# Reading a nanobody interface with a GGDEF domain-containing protein

The target is a GGDEF domain-containing protein from Nitrobacteraceae, and the sequence here may be just one domain of it. The binding site combines its N-terminal helix with helices and loops from the later part of the chain.

Target sequence: MNDLHTWLSQQHHGLRTFRTFQQKLETLGRDDPAQRGLCRLLSGLVGSYVEAFDEAPLPVEVADGAYHRLLTLVASIDLNADADRRIADINRVAESRLWQ

Starting nanobody (VHH): QVQLVESGGGLVQAGGSLRLSCAASGFSVSDYLTGWYRQAPGKQRELVAAIYPSGNITYADFVEGRFTISRGNAKNTVYLQMNSLSVEDTAVYYCATVPVDSYFYYDMYWGQGTQVTVSS

Folding the sequences together gives this model.
Amino acid sequence: MNDLHTWLSQQHHGLRTFRTFQQKLETLGRDDPAQRGLCRLLSGLVGSYVEAFDEAPLPVEVADGAYHRLLTLVASIDLNADADRRIADINRVAESRLWQ
Amino acid sequence: QVQLVESGGGLVQAGGSLRLSCAASGFSVSDYLTGWYRQAPGKQRELVAAIYPSGNITYADFVEGRFTISRGNAKNTVYLQMNSLSVEDTAVYYCATVPVDSYFYYDMYWGQGTQVTVSS
Repeated sequence: MNDLHTWLSQQHHGLRTFRTFQQKLETLGRDDPAQRGLCRLLSGLVGSYVEAFDEAPLPVEVADGAYHRLLTLVASIDLNADADRRIADINRVAESRLWQ
Repeated sequence: QVQLVESGGGLVQAGGSLRLSCAASGFSVSDYLTGWYRQAPGKQRELVAAIYPSGNITYADFVEGRFTISRGNAKNTVYLQMNSLSVEDTAVYYCATVPVDSYFYYDMYWGQGTQVTVSS
């Protein structure tokens, strides 16, 4: 997850960034079983956003908001934390939305 | 009332060093992820380094071992030691934190920034 945080912090806020992030999540979840559940949960979150705007206009304010929400969410995940914090991170992802 | 105040920026020659400080208030730096981002003119902010409550540390690839993040819990401060600076490190450096409690909003909190200028 730390490599995805670093990568995301350097990206433009367009929909292509979110599609590429999904691909990176799929690779990470396949290669690291310890993160697989988290990767699938994040992929669902990002996939909902991508699907909502795939054939629709994407206003800059919506794109910027979705990017910053995703960046903040990814930045907040601490895989070296204890089990209670790991559960809280998963639940926080599950309750998240990238747009209104 | 979360506040982050950066200091330690300035003008330095290439190959030189600087130490940045981020003094935090309204939270403990041992409780939240706290880190450094930078923004060069005409570019967006990018992660430089972050330290988690667990002690886990992340560096951007461009750091290449030149920078070290640390925290001083007694002073509630996060530091960035920057060595072997190059012109490409010229940017405003921002301290940021991510509260990790139960959330209705997922915003990072930002300091005002400190300018780092590396001259050739």

Numbering runs sequentially along each chain, without an antibody scheme. At the start, the binder's framework meets target residues around H5 and S9, its CDR2 loop sits by target N2, D78 and N80, and its CDR3 loop lies against target T72, S76 and R85.

All structures and binding outcomes here are computed predictions, not measurements. Each variant carries swaps chosen by a script and is compared with the reference, the best design so far.

## 1. N56R

Problem: How would N56R in CDR2 change the interaction with the target?

Solution: It is predicted to weaken it greatly. Binder N56 hydrogen-bonds to target N80 and rests against it. With a long, charged arginine replacing that small amide, the binder cannot be placed reliably, so the cause stays uncertain.

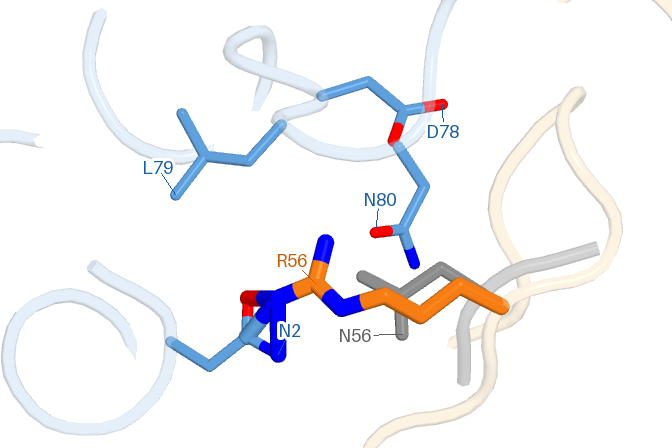
N56R near target N2, D78, L79 and N80, with the old side chain gray, the new one orange and target residues blue. In every panel, a dashed line is a polar contact in that particular model; the text goes by what most predictions agree on, which may be fewer bonds.

## 2. N56H

Problem: What does N56H do to the binder's recognition of the target?

Solution: Predicted recognition suffers. Again, no dependable binding arrangement emerges. Histidine can form hydrogen bonds, but its ring may be a poor substitute for the amide beside target N80.

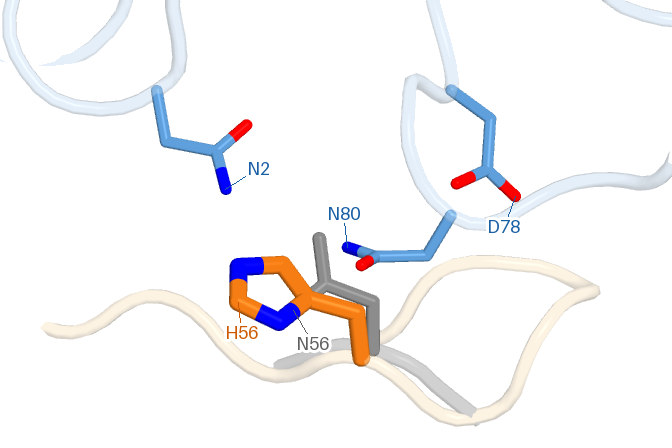
N56H with target N2, D78 and N80.

## 3. L33F

Problem: Does L33F in CDR1 weaken or strengthen the association?

Solution: It strengthens the modelled association. Binder L33 only grazes target A75, whereas phenylalanine settles against both A75 and H5 of the target. The larger, flat ring probably fills space between their helices. Binder V98 also gains contact with target T72, and this variant becomes the reference.

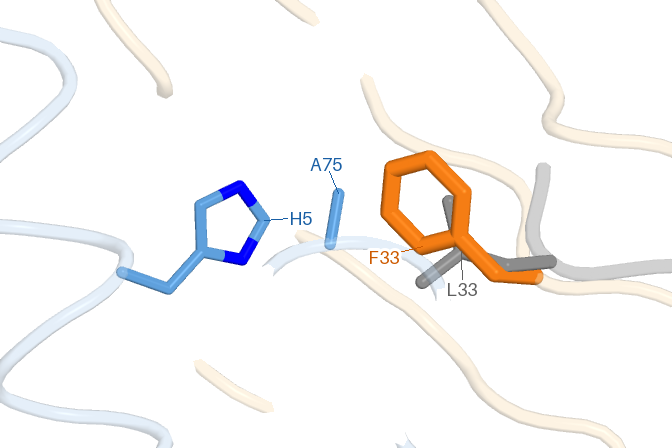
L33F with target H5 and A75.

## 4. N56R alongside F33

Problem: With binder F33 in place, how would N56R change the interaction?

Solution: It is expected to weaken it. In this reference, binder N56 simply leans on target N80, and arginine does the same. The backbone of binder D31 gains a hydrogen bond to target R85, while binder L47 loses target T6, a trade that may be unfavorable.

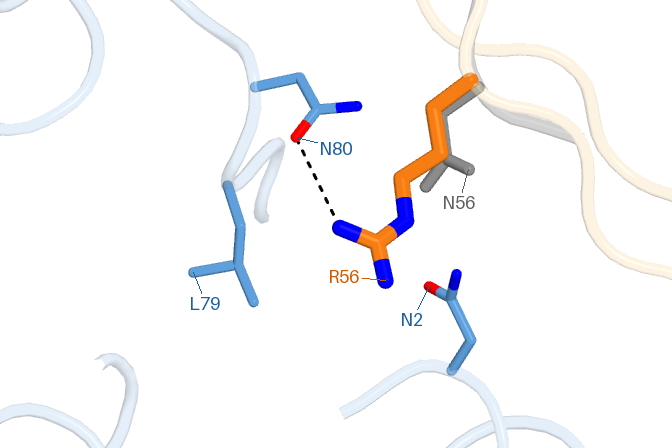
N56R with target N2, L79 and N80.

## 5. F104N

Problem: How does F104N in CDR3 affect recognition?

Solution: Computed recognition improves. Neither side chain keeps a lasting contact with the target, but binder Y105 takes over from its neighbor Y106 against target R92. The benefit may be indirect, through the shape of the loop. F104N joins L33F in the reference.

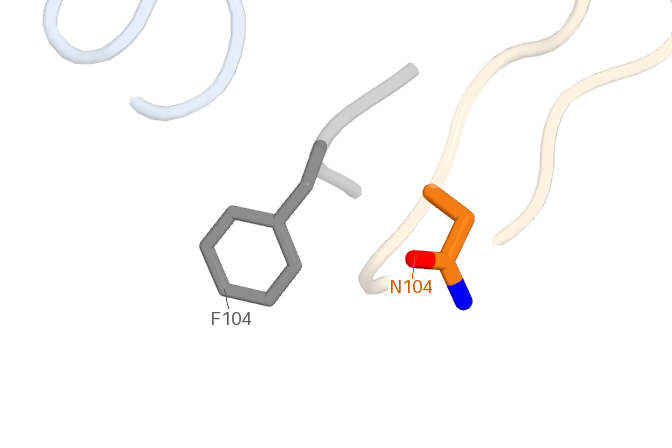
F104N, with the old binder laid onto the new pose and no target residue close enough to draw.

## 6. F33H

Problem: Does F33H loosen or tighten the association?

Solution: It loosens the predicted association sharply. Binder F33 lies against target H5 and A75, and with histidine there is no trustworthy pose. Since leucine also trails phenylalanine, this spot seems to favor a side chain that is both aromatic and nonpolar.

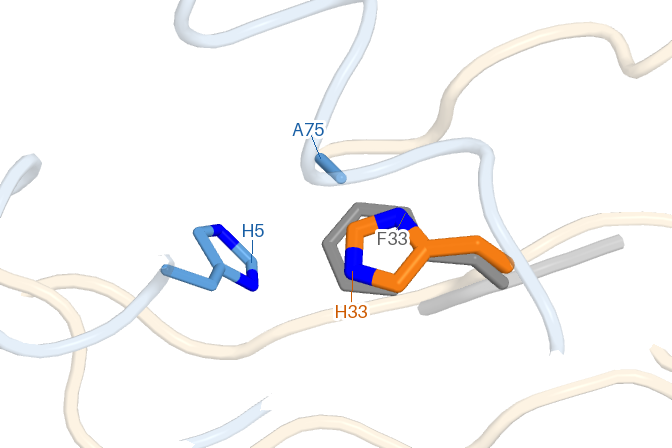
F33H with target H5 and A75.

## 7. D31W and S54T

Problem: How would D31W in CDR1 and S54T in CDR2 change the interaction?

Solution: They are predicted to weaken it substantially. Binder position 31 only brushes target R85 either way. Binder S54 hydrogen-bonds to target D78 through backbone and side chain and touches target N80, while threonine merely meets target A81. Binder Y52 also loses its hold on target A75 and I77. Threonine's extra methyl may displace CDR2, though neither swap is tested alone.

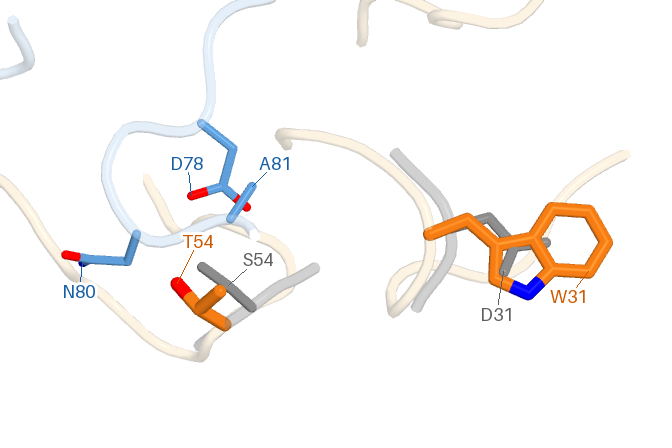
The S54T and D31W variant, with target D78, N80 and A81.

## 8. S54L and M108Y

Problem: What happens to recognition with S54L in CDR2 and M108Y in CDR3?

Solution: Modelled recognition suffers badly, and the binder's placement becomes uncertain. Leucine lacks the hydroxyl that binder S54 offers target D78, and tyrosine puts a rigid ring where flexible binder M108 meets target L71. Either swap, or both, could be responsible.

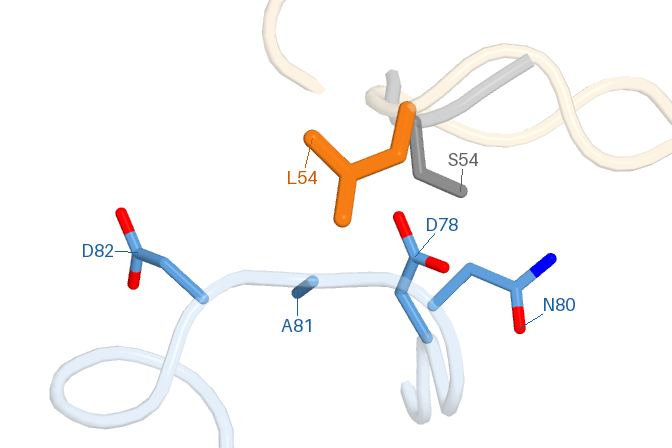
S54L with target D78, N80, A81 and D82, the variant laid onto the earlier design's pose.

## 9. S28T

Problem: Does S28T in CDR1 weaken or strengthen the association?

Solution: It weakens the computed association. Neither residue steadily touches the target. Framework residue Q44 loses its hydrogen bond to the backbone of target Q11, but the contacts don't explain how the swap would cause that.

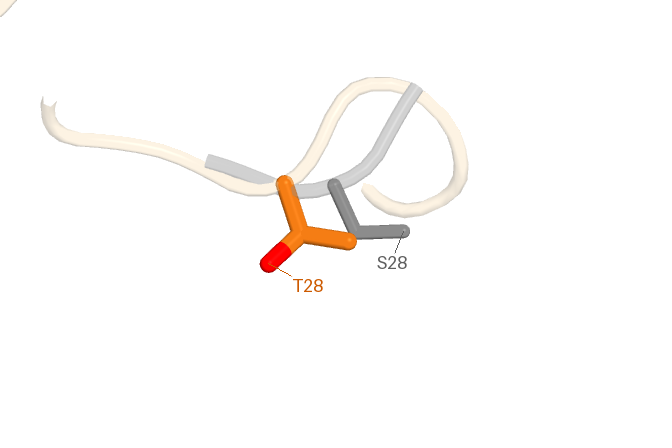
S28T, with no target residue near enough to draw.

## 10. V98L

Problem: How would V98L in CDR3 alter the interaction?

Solution: It is expected to weaken it greatly. Binder V98 sits against target T72 and S76, and leucine keeps both while adding target A75. The contacts alone don't explain the drop, though compact valine may fit this helix surface more comfortably. Touching more residues need not mean fitting better.

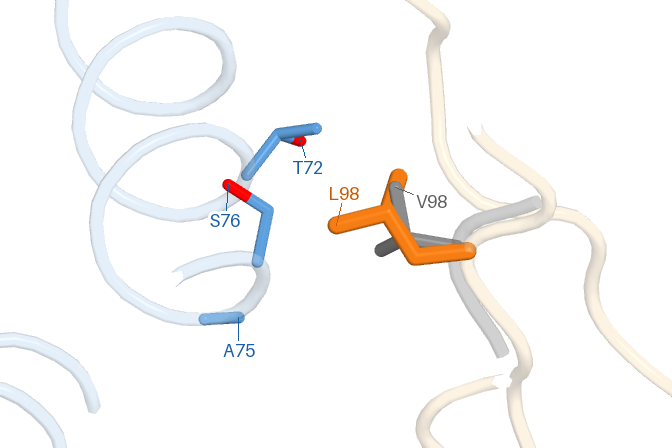
V98L with target T72, A75 and S76.

## 11. M108I

Problem: What is the effect of M108I on recognition?

Solution: Predicted recognition falls steeply. Binder M108 rests on target L71, while isoleucine meets target H68 instead, about a helical turn away. Both side chains are hydrophobic, so methionine's length and unbranched shape probably matter.

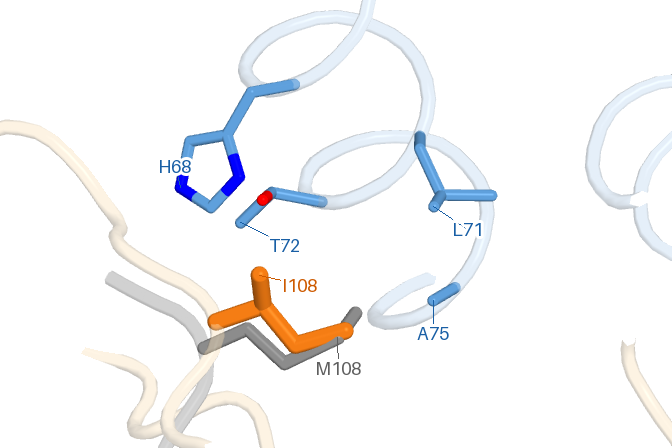
M108I with target H68, L71, T72 and A75.

## 12. I57T

Problem: Is the association weaker or stronger with I57T in CDR2?

Solution: It is predicted to be weaker. Both side chains only skim target N2, but neighboring binder T58 loses its hydrogen bond to that residue. Isoleucine may help hold its neighbor in position.

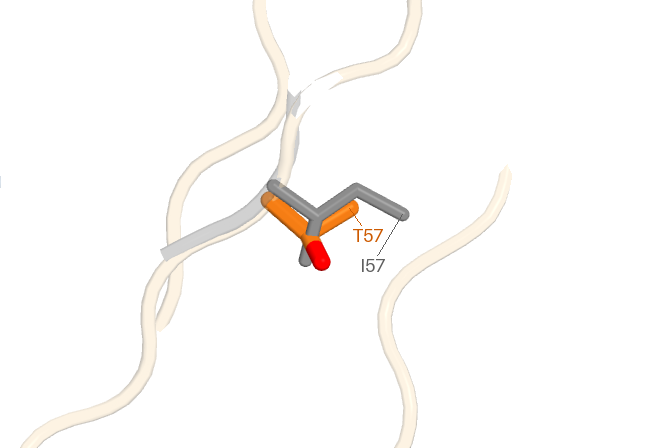
I57T, with no target residue close enough to show.

## 13. Y106S and M108V

Problem: How would Y106S and M108V, both in CDR3, change the interaction?

Solution: They weaken the modelled interaction severely, leaving no reliable pose. In the reference, binder Y106 lightly touches target T72 and binder M108 lies on target L71. Shrinking both may remove too much surface against this helix, but their effects cannot be separated.

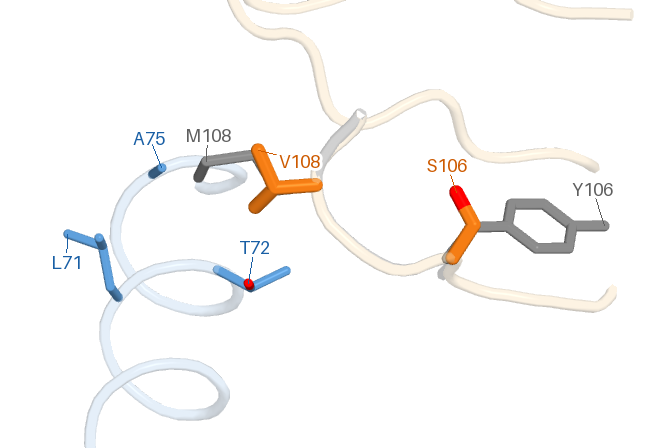
The M108V and Y106S variant laid onto the earlier design's pose, with target L71, T72 and A75.

## 14. Y52R and N56S

Problem: How does recognition respond to Y52R and N56S in CDR2?

Solution: Computed recognition suffers greatly. Binder Y52 hydrogen-bonds to the backbone of target A75 and lies against target I77 and D78. Arginine keeps the D78 contact and hydrogen-bonds to the target's N2, H5 and I77 backbone. Binder S56 adds a hydrogen bond to target N80, as the backbone of binder D31 does to target R85.

These polar gains may not repay the loss of the aromatic ring and of binder M108's contact with target L71. Neither swap can be blamed alone.

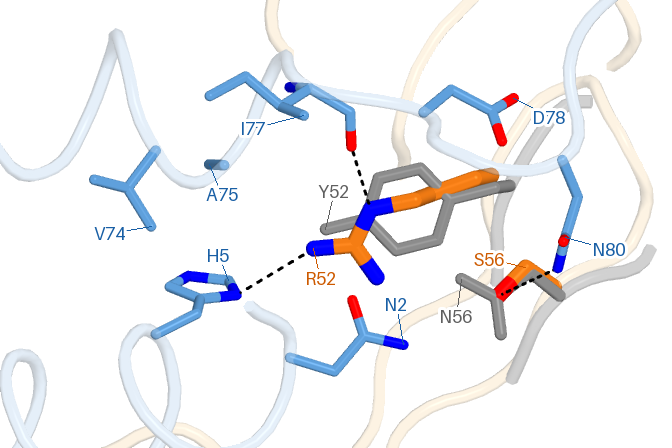
Y52R and N56S with target N2, H5, A75, I77, D78 and N80.

## 15. T58R

Problem: Does T58R in CDR2 weaken or strengthen the association?

Solution: It weakens the predicted association markedly. Binder T58 nestles against target N2 and hydrogen-bonds to it, while the arginine variant has no convincing placement. A long, charged side chain may be too much for this close polar contact.

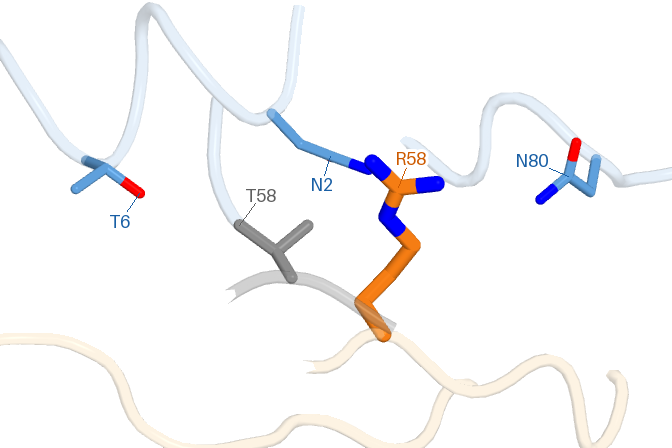
T58R with target N2, T6 and N80.

## 16. N56R and N104G

Problem: How would N56R together with N104G change the interaction?

Solution: The pair is predicted to strengthen it. Binder R56 keeps the contact with target N80 and also reaches target N2, while binder position 104 still has no steady partner. Binder Y52 gains contact with target N2, binder P53 meets target D78, and the backbone of binder D31 hydrogen-bonds to target R85. In exchange, Y52 releases target A75 and I77, and binder T58 loses its hydrogen bond to target N2.

N56R alone fares worse in earlier references, so context appears to matter. Glycine's flexibility might let the binder settle differently, but no variant isolates N104G. Both swaps are carried forward.

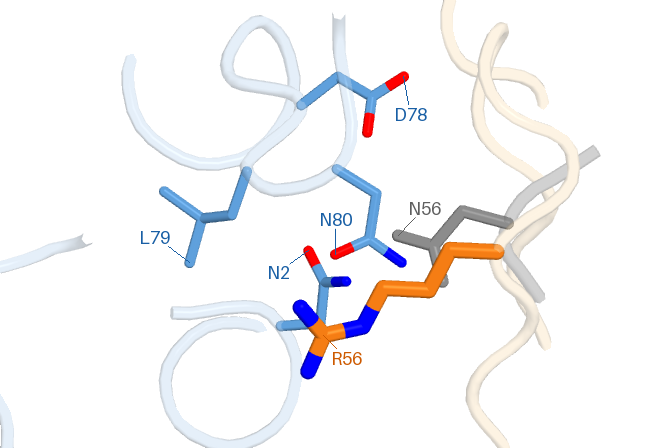
N56R with target N2, D78, L79 and N80.

## What this target wants from a binder

The best design overall is variant 16. It differs from the start by L33F, N56R and F104G, and its predicted binding is far better, with a confidently modelled interface.

Final sequence: QVQLVESGGGLVQAGGSLRLSCAASGFSVSDYFTGWYRQAPGKQRELVAAIYPSGRITYADFVEGRFTISRGNAKNTVYLQMNSLSVEDTAVYYCATVPVDSYGYYDMYWGQGTQVTVSS

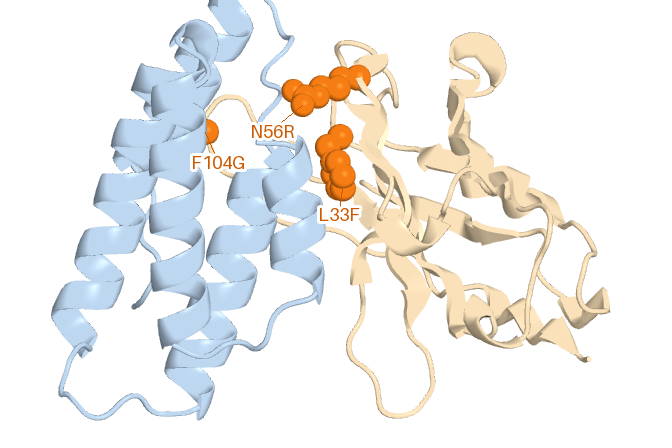
The whole final complex, with the target pale blue, the binder pale orange and side chains that differ from the start as orange spheres.

Against the target's helices, the predictions favor nonpolar side chains of particular shapes: aromatic F33 on target H5 and A75, compact V98 on target T72 and S76, and flexible M108 near target L71 and T72. Binder Y106 extends this patch to target L73, R92 and S96. Framework residues Y37, Q44 and L47, never swapped here, hold the target's stretch from H5 to Q11.

In CDR2, they favor keeping aromatic Y52, small S54 hydrogen-bonded to target D78, and short T58 beside target N2, although the evidence for 52 and 54 comes from paired swaps. Binder position 56 faces target N80 and benefits from arginine only in the variant that also has G104. Position 104 makes no steady contact, yet does better as asparagine than as phenylalanine.

The predictions argue against a polar ring at binder position 33, extra bulk at 54, 58 or 98, branching at 108, and threonine at 28 or 57. On this surface they appear to reward a close fit more than additional contacts.